Side-chain replacements in a minibinder against a Listeria DegV family protein

The target was a DegV family protein from Listeria, possibly a single domain of it: MSYSRKSEQQKKAFRRIDGLLAEAVENGQAQQAYIVHGNCYEKAETWKAELQVAHPHVDFKISYFGPVIATHLGAGSLALVWTIK

The starting design was a minibinder of 93 residues: SLAAPVARAMALSPRLRRISRRRLKAAFVAEAAGVKNAPEVVAAFAGDPVSPGEDREIRTLVRLLHRDMKKEIKRRIGLNPDDPDEDINMAIV

Backbone model:
């Protein structure tokens, strides 16, 4: 089913992002991170809480997409951004 | 800079309106998942085939939006959106 395959691709994406972040934290390249959302603050908070448990020393913050980008990505979109600072 | 994000979207809209938002989102998710053969993933999410011409248009829009997204996010977190030395790492789902 298309929804089953879509759900599986999202799981792959989250797993890959988890791995990229973990590698960045290990290498000292992720001291601050942002969960960016498109009109889905509760999903962003849930993801932040999970990531904060996994990476207690990273400074996680929540931000949001502006209206133009949110329109193109659709409601429920998330991004993870990380920086040294 | 960010003075024309709406104008840029409007310039792209007439050519790219045929690309559904579901297909666009599927392409972003496929990129985040590391899938290199995005047309098959996009087709599975949309429930119909994606032609090579549509795939090229989707990739073009993804690149432009990704660039604009990085600029907007850099501005919000206090970085200079036009400074290439202040790059950010970003993954979209």
């Amino acid at each position: 089913m298309s929804y089953s395959r879509k759900s599986e691709q999202q799981k792959k994406a989250f797993r890959r992002i988890d791995g990229l972040l973990a590698e960045a934290v290990e290498n000292g390249q992720a001291q601050q991170a942002y969960i960016v959302h498109g009109n889905c603050y509760e999903k962003a908070e849930t993801w932040k809480a999970e990531l904060q448990v996994a990476h207690p020393h990273v400074d996680f913050k929540i931000s949001y997409f502006g209206p133009v980008i949110a329109t193109h990505l659709g409601a429920g979109s998330l991004a993870l951004v990380w920086t040294i600072k | 800079s960010l003075a024309a994000p709406v104008a840029r979207a409007m310039a792209l809209s007439p050519r790219l309106r045929r690309i559904s938002r579901r297909r666009l989102k599927a392409a972003f998710v496929a990129e985040a998942a590391g899938v290199k053969n995005a047309p098959e993933v996009v087709a599975a999410f949309a429930g119909d085939p994606v032609s090579p011409g549509e795939d090229r248009e989707i990739r073009t829009l993804v690149r432009l939006l990704h660039r604009d997204m990085k600029k907007e996010i850099k501005r919000r977190i206090g970085l200079n959106p036009d400074d290439p030395d202040e790059d950010i790492n970003m993954a979209i789902v």

The site combined helices, strands and loops, and much of it was hydrophobic. The binder's second helix lay against target T71, H72 and L73 and reached across to target Q9, Q10 and R16. Its fourth helix covered target Y34, Y64, F65 and I69. Its C-terminal tail ran along a target strand, with binder N89, A91 and V93 making backbone hydrogen bonds to target W82, L80 and L78, respectively.

All structures and binding effects described here were predicted by a model, and none was measured in an experiment. Each step made one or more replacements in the template, meaning the best design up to that point, and was compared with it. Replacements were always in the binder, and target residues are labelled as such.

The first step, K25→M + F28→W + M90→A, ranked lower than the starting design. K25 had hydrogen-bonded to target S77, F28 had rested on target L73, and M90 on target V81. The replacements removed a hydrogen-bond donor, enlarged a ring and shortened a hydrophobic side chain. The model could not place the variant reliably, and no single replacement could be blamed.

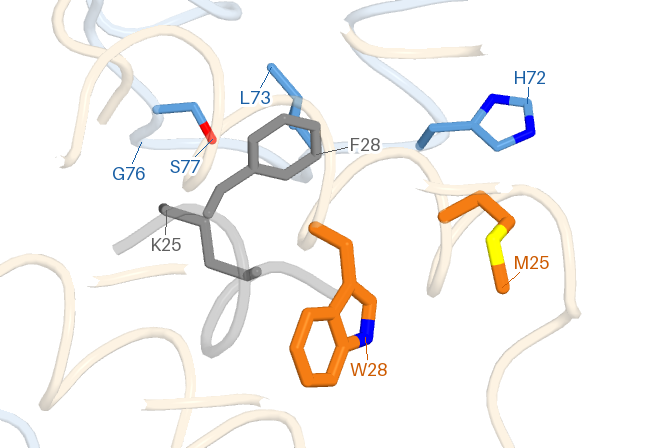
K25→M and F28→W are laid onto the earlier pose near target H72, L73, G76 and S77, with old side chains gray, new ones orange and target residues blue. In every panel, a dashed line is a polar contact in that particular model; the description keeps to bonds found in a majority of the models.

P5→A + K25→Q + A32→R had a negative predicted effect. P5 had made no lasting contact, whereas K25 had bonded to target S77 and the backbone of A32 to target R16. An arginine beside that target arginine might have been repelled, but with no dependable structure and several changes at once, this remained a guess.

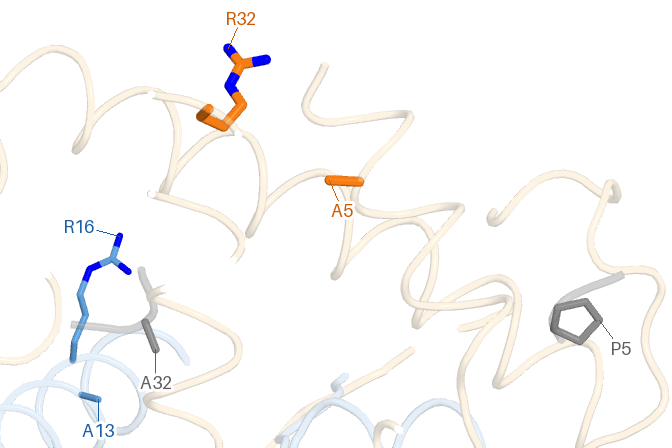
A32→R and P5→A are laid onto the earlier pose, with target A13 and R16.

With I92→L, the design was less likely to bind, by the model. I92, in the tail, had only grazed target L73, L78 and A79, and leucine differs from it just in where the chain branches. Such light contacts did not explain why the variant lacked a trustworthy pose.

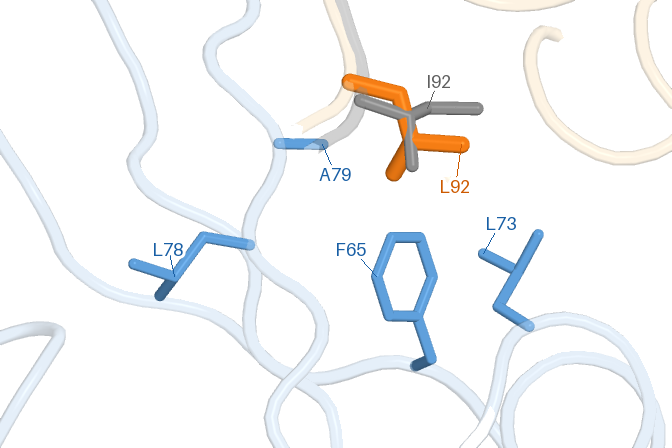
I92→L is shown with target F65, L73, L78 and A79.

L65→Q, in the fourth helix, ranked lower. The leucine had brushed target H72, and the variant's placement was uncertain. A polar amide may have suited this spot less well than a hydrocarbon, either against the target or within the binder's own fold.

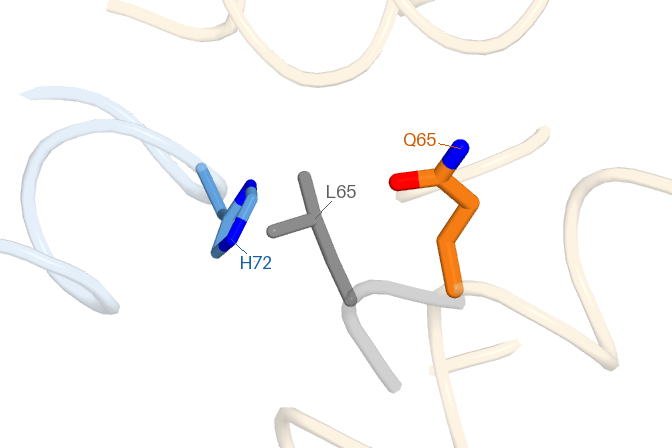
L65→Q is shown beside target H72.

For F45→Y + I77→W, the predicted effect was negative. F45, in the third helix, had lain against target K6 and Q9, and I77 against target Y34. Both replacements added bulk, so crowding was plausible, though there was no reliable complex in which to check it.

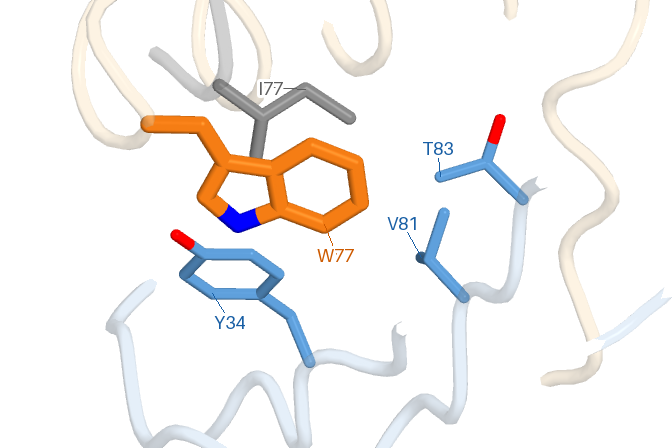
I77→W is shown with target Y34, V81 and T83.

The next step, F28→Y + V29→A + R76→K, ranked below the template. F28 had touched target L73, and V29 target Q9 and Q10. R76 had leaned on target Y64 and hydrogen-bonded to both its backbone and its side chain. Lysine keeps the charge but lacks arginine's broad array of donors, which was one possible cost among several. The model settled on no clear pose.

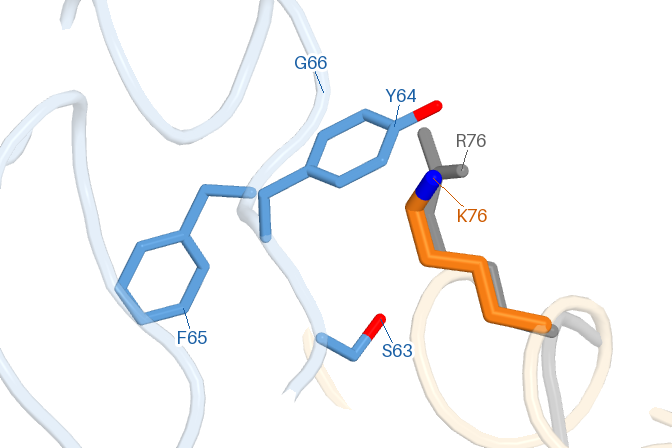
R76→K is shown with target S63, Y64, F65 and G66.

R76→W + I88→Y + A91→F made binding less likely, by the model. Large rings replaced the arginine at target Y64, the isoleucine on target V81 and the alanine against target I17. They may not have fitted where the tail ran close to the target, but this variant also could not be positioned with confidence.

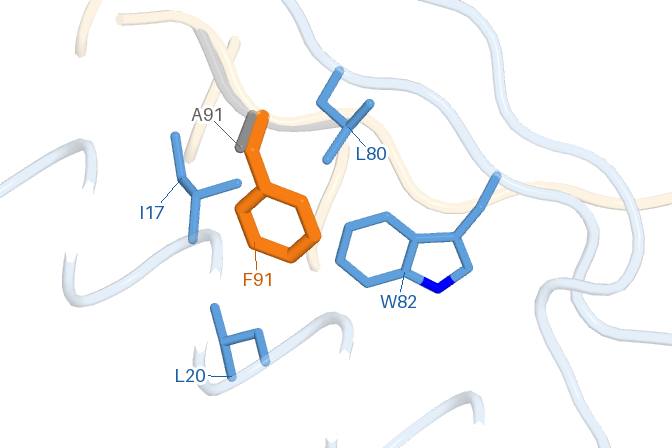
A91→F is shown with target I17, L20, L80 and W82.

R21→Q + A91→P ranked far higher and became the template. In the second helix, Q21 kept the arginine's hydrogen bond to the backbone of target T71 and added packing against target L73 and G74. P91 retained the contact with target I17 and the backbone bond to target L80, and also reached target W82. Proline cannot donate a backbone hydrogen bond, but its carbonyl can accept one, and its ring may have stiffened the tail while adding hydrophobic surface. Elsewhere, I92 gained contact with target A79, while some fourth-helix packing and the backbone bond from N89 to target W82 were lost. The credit could not be divided between the replacements.

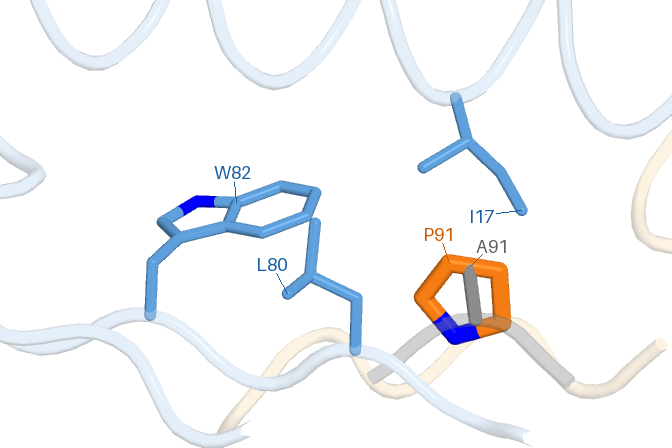
A91→P is shown with target I17, L80 and W82.

On this template, L16→A + E72→D had a negative predicted effect. E72 had bonded to the backbone of target G66 and lain against target I69, while the shorter aspartate scarcely reached target G66. Lost reach was a reasonable explanation. Position 16 had no steady target contact before or after, though an effect on the binder's fold remained possible.

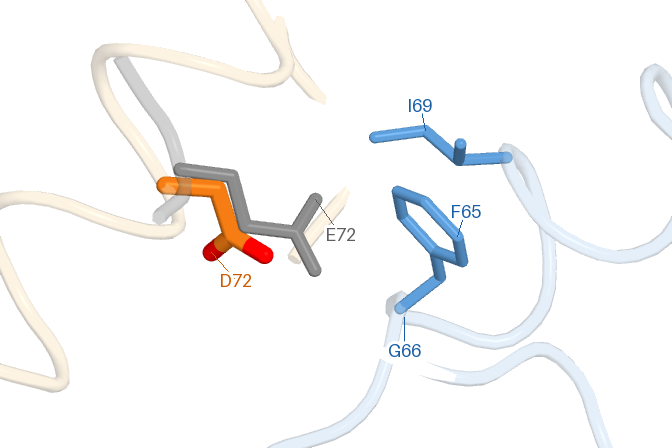
E72→D is shown with target F65, G66 and I69.

Q21→K alone left the design far less likely to bind, by the model. Glutamine had fitted against target T71, L73 and G74, and the lysine variant had no reliable pose. In this arrangement, a charged amine apparently could not stand in for the neutral amide.

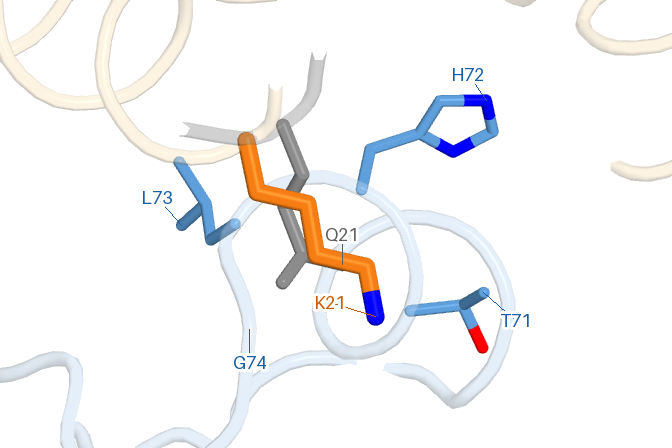
Q21→K is shown with target T71, H72, L73 and G74.

E72→I + R76→V + I77→F ranked far lower. The replacements removed the side chains that bonded to the backbones of target G66 and Y64, and put a ring where isoleucine had met target Y34. Isoleucine and valine also favor helices less than the residues they replaced. Any of these changes could have contributed, and no convincing complex emerged.

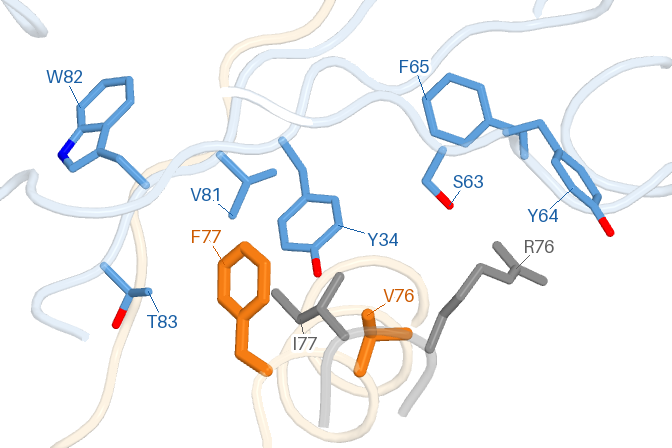
I77→F and R76→V are shown with target Y34, S63, Y64, F65, V81, W82 and T83.

The predicted effect of V29→L was positive, and it was carried forward. Valine had touched target Q9 and Q10, whereas leucine lay against target R16, and the binder shifted on the target. L2 now met target I69, and L65 met target H72. Q21 moved its hydrogen bond from the backbone of target T71 to that of target H72 and gave up its packing on target L73 and G74. The benefit of one extra carbon may therefore have come from reseating the whole binder.

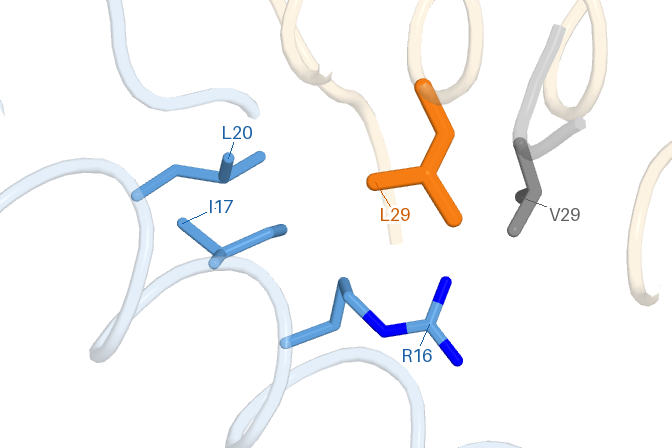
V29→L is shown with target R16, I17 and L20, with the old binder laid onto the new pose.

K25→I + R76→I ranked far below the new template. K25 had by now only skimmed target L73 and S77, and I25 made no steady contact. I76 exchanged the arginine's hydrogen bond and packing at target Y64 for packing on target F65. The binder shifted again, gaining tail contacts but losing those of L2 with target I69 and V6 with target V68, along with the bond from Q21 to target H72. Loosening the first helix may have outweighed the gains.

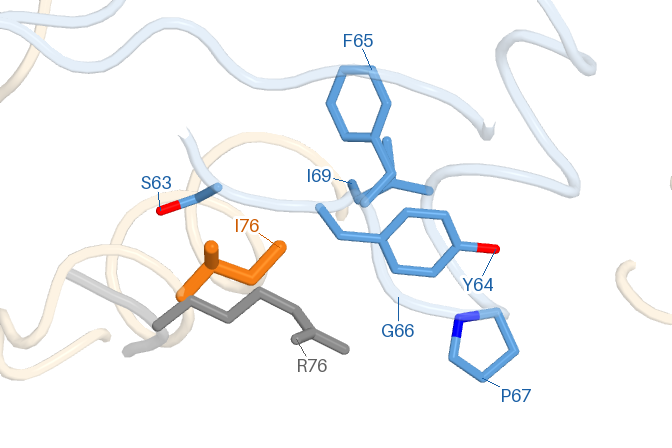
R76→I is shown with target S63, Y64, F65, G66, P67 and I69.

With S20→V + Q21→K + R76→I, the design was more likely to bind, by the model, and all three entered the template. V20, like serine, hardly touched target H72. K21 lay against target L73 instead of bonding to the backbone of target H72, and I76 again moved from target Y64 to target F65, a good chemical match for a hydrophobic side chain. L2 gained target V68, V6 gained target T71 and I88 gained target W82, while I92 lost target A79.

Two of these replacements had already appeared in designs that ranked far lower. Lysine at 21 may have become acceptable through the shifted pose or its new partners. I76 met the same target residue both times, which suggested that the accompanying replacements made the difference, without proving that I76 helped by itself.

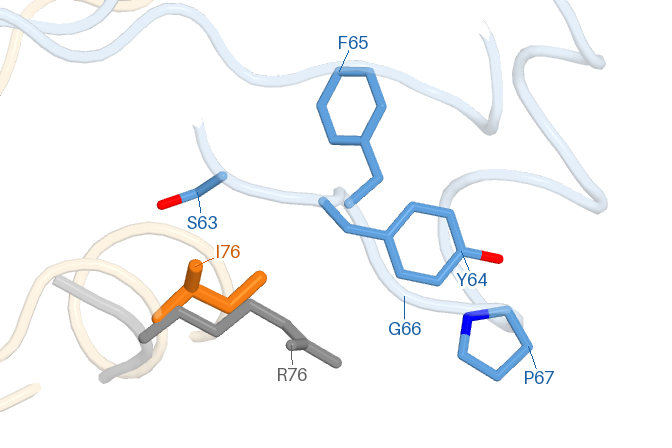
R76→I is shown with target S63, Y64, F65, G66 and P67.

K21→N + E72→K left the ranking about level, and the template was kept. N21 traded contact with target L73 for packing and a hydrogen bond at target H72. K72 lay on target I69 just as glutamate had, hinting that the carbon chain mattered more than the charge in this pose. M69 gained target H72, while V6 and M10 lost target T71 and I77 lost its bond to target Y34. Gains and losses may have cancelled.

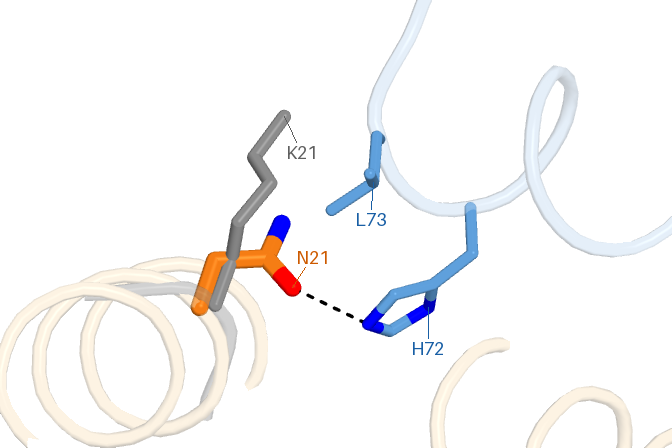
K21→N is shown with target H72 and L73.

For E72→M + I77→D, the predicted effect was strongly negative. M72 kept contact with target I69 and added target V68. I77 had rested on target Y34 and bonded to it through the binder's backbone, whereas D77 made only a backbone bond to target S63. The second helix gained contacts at target L73, but the first lost its hold on target V68 and I69. Replacing a hydrophobic contact with a charge was a likely cost, although methionine might also have displaced the first helix.

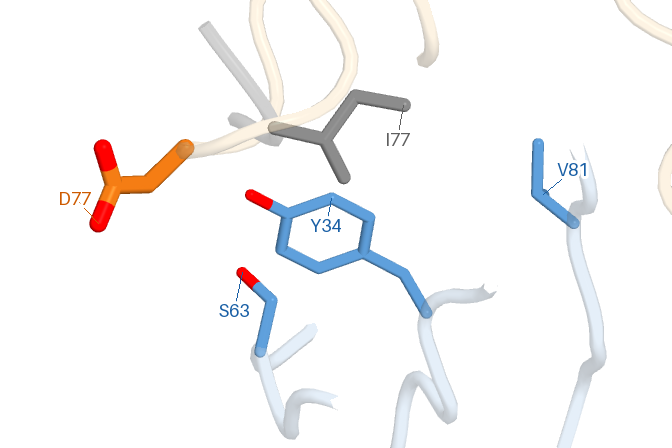
I77→D is shown with target Y34, S63 and V81.

V20→R + I76→W ranked lower. R20 packed against target H72 and hydrogen-bonded to it, where valine had made little contact. W76, however, left target F65 and only grazed target S63. The contact of V6 with target T71 and the bond from I77 to target Y34 also disappeared. The new hydrogen bond seemingly did not repay these losses.

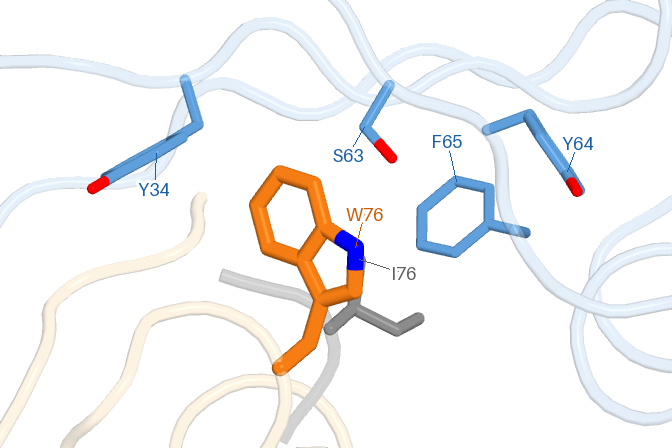
I76→W is shown with target Y34, S63, Y64 and F65.

K21→R was about as likely to bind as the template, by the model, and was not adopted. Arginine preserved the packing on target L73 and added a hydrogen bond to the backbone of target H72. An extra bond can bring little when both partners must give up water to form it, which may have been the case here.

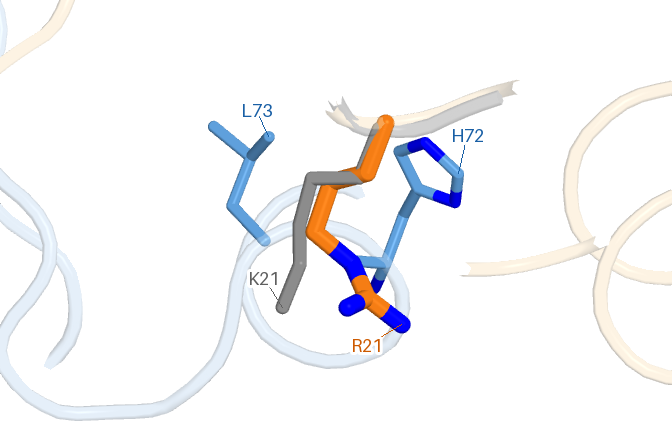
K21→R is shown with target H72 and L73.

The best design overall carried S20→V + R21→K + V29→L + R76→I + A91→P relative to the start. It ranked far higher than the starting design, and its interface was predicted with confidence.

Its sequence was: SLAAPVARAMALSPRLRRIVKRRLKAAFLAEAAGVKNAPEVVAAFAGDPVSPGEDREIRTLVRLLHRDMKKEIKRIIGLNPDDPDEDINMPIV

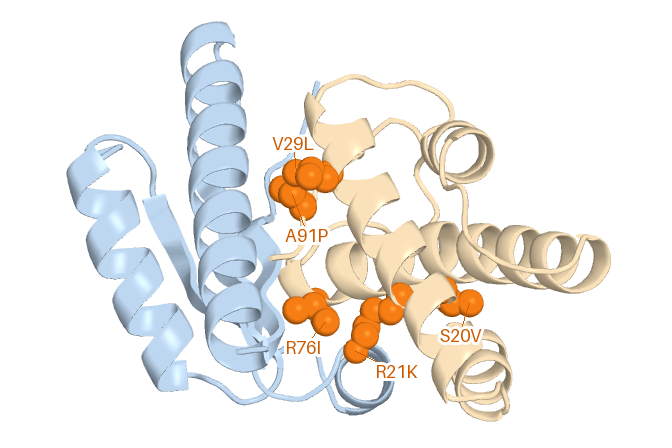
The whole final complex is shown with the target pale blue, the binder pale orange and the side chains that differ from the start as orange spheres.

Taken together, the predictions favored a largely hydrophobic interface anchored by backbone hydrogen bonds. In the tail, D87, N89, P91 and V93 paired with the backbones of target I84, W82, L80 and L78. The favored tail had a compact proline at 91 against target I17 and W82, isoleucine rather than leucine at 92, and valine at 93 among target F14, W47 and L78.

On the helices, the predictions favored medium-sized nonpolar side chains. L2, V6 and M10 covered the target helix from V68 to H72, and leucine at 29 met target R16. L65, M69, I73, I76 and I77 spanned target H72, I69, F65 and Y34. In the final pose, position 21 accepted lysine or arginine, and asparagine when paired with K72, while position 72 appeared to need a side chain long enough to reach target I69.

The predictions argued against glutamine at 65 and, less firmly because they came in combinations, against aspartate at 72 or 77, aromatic rings at 76, 77 or 91, and replacing K25. Extra side-chain hydrogen bonds at target H72 brought no evident gain in the final template, so the favored course was to preserve the hydrophobic packing and the tail's backbone pairing.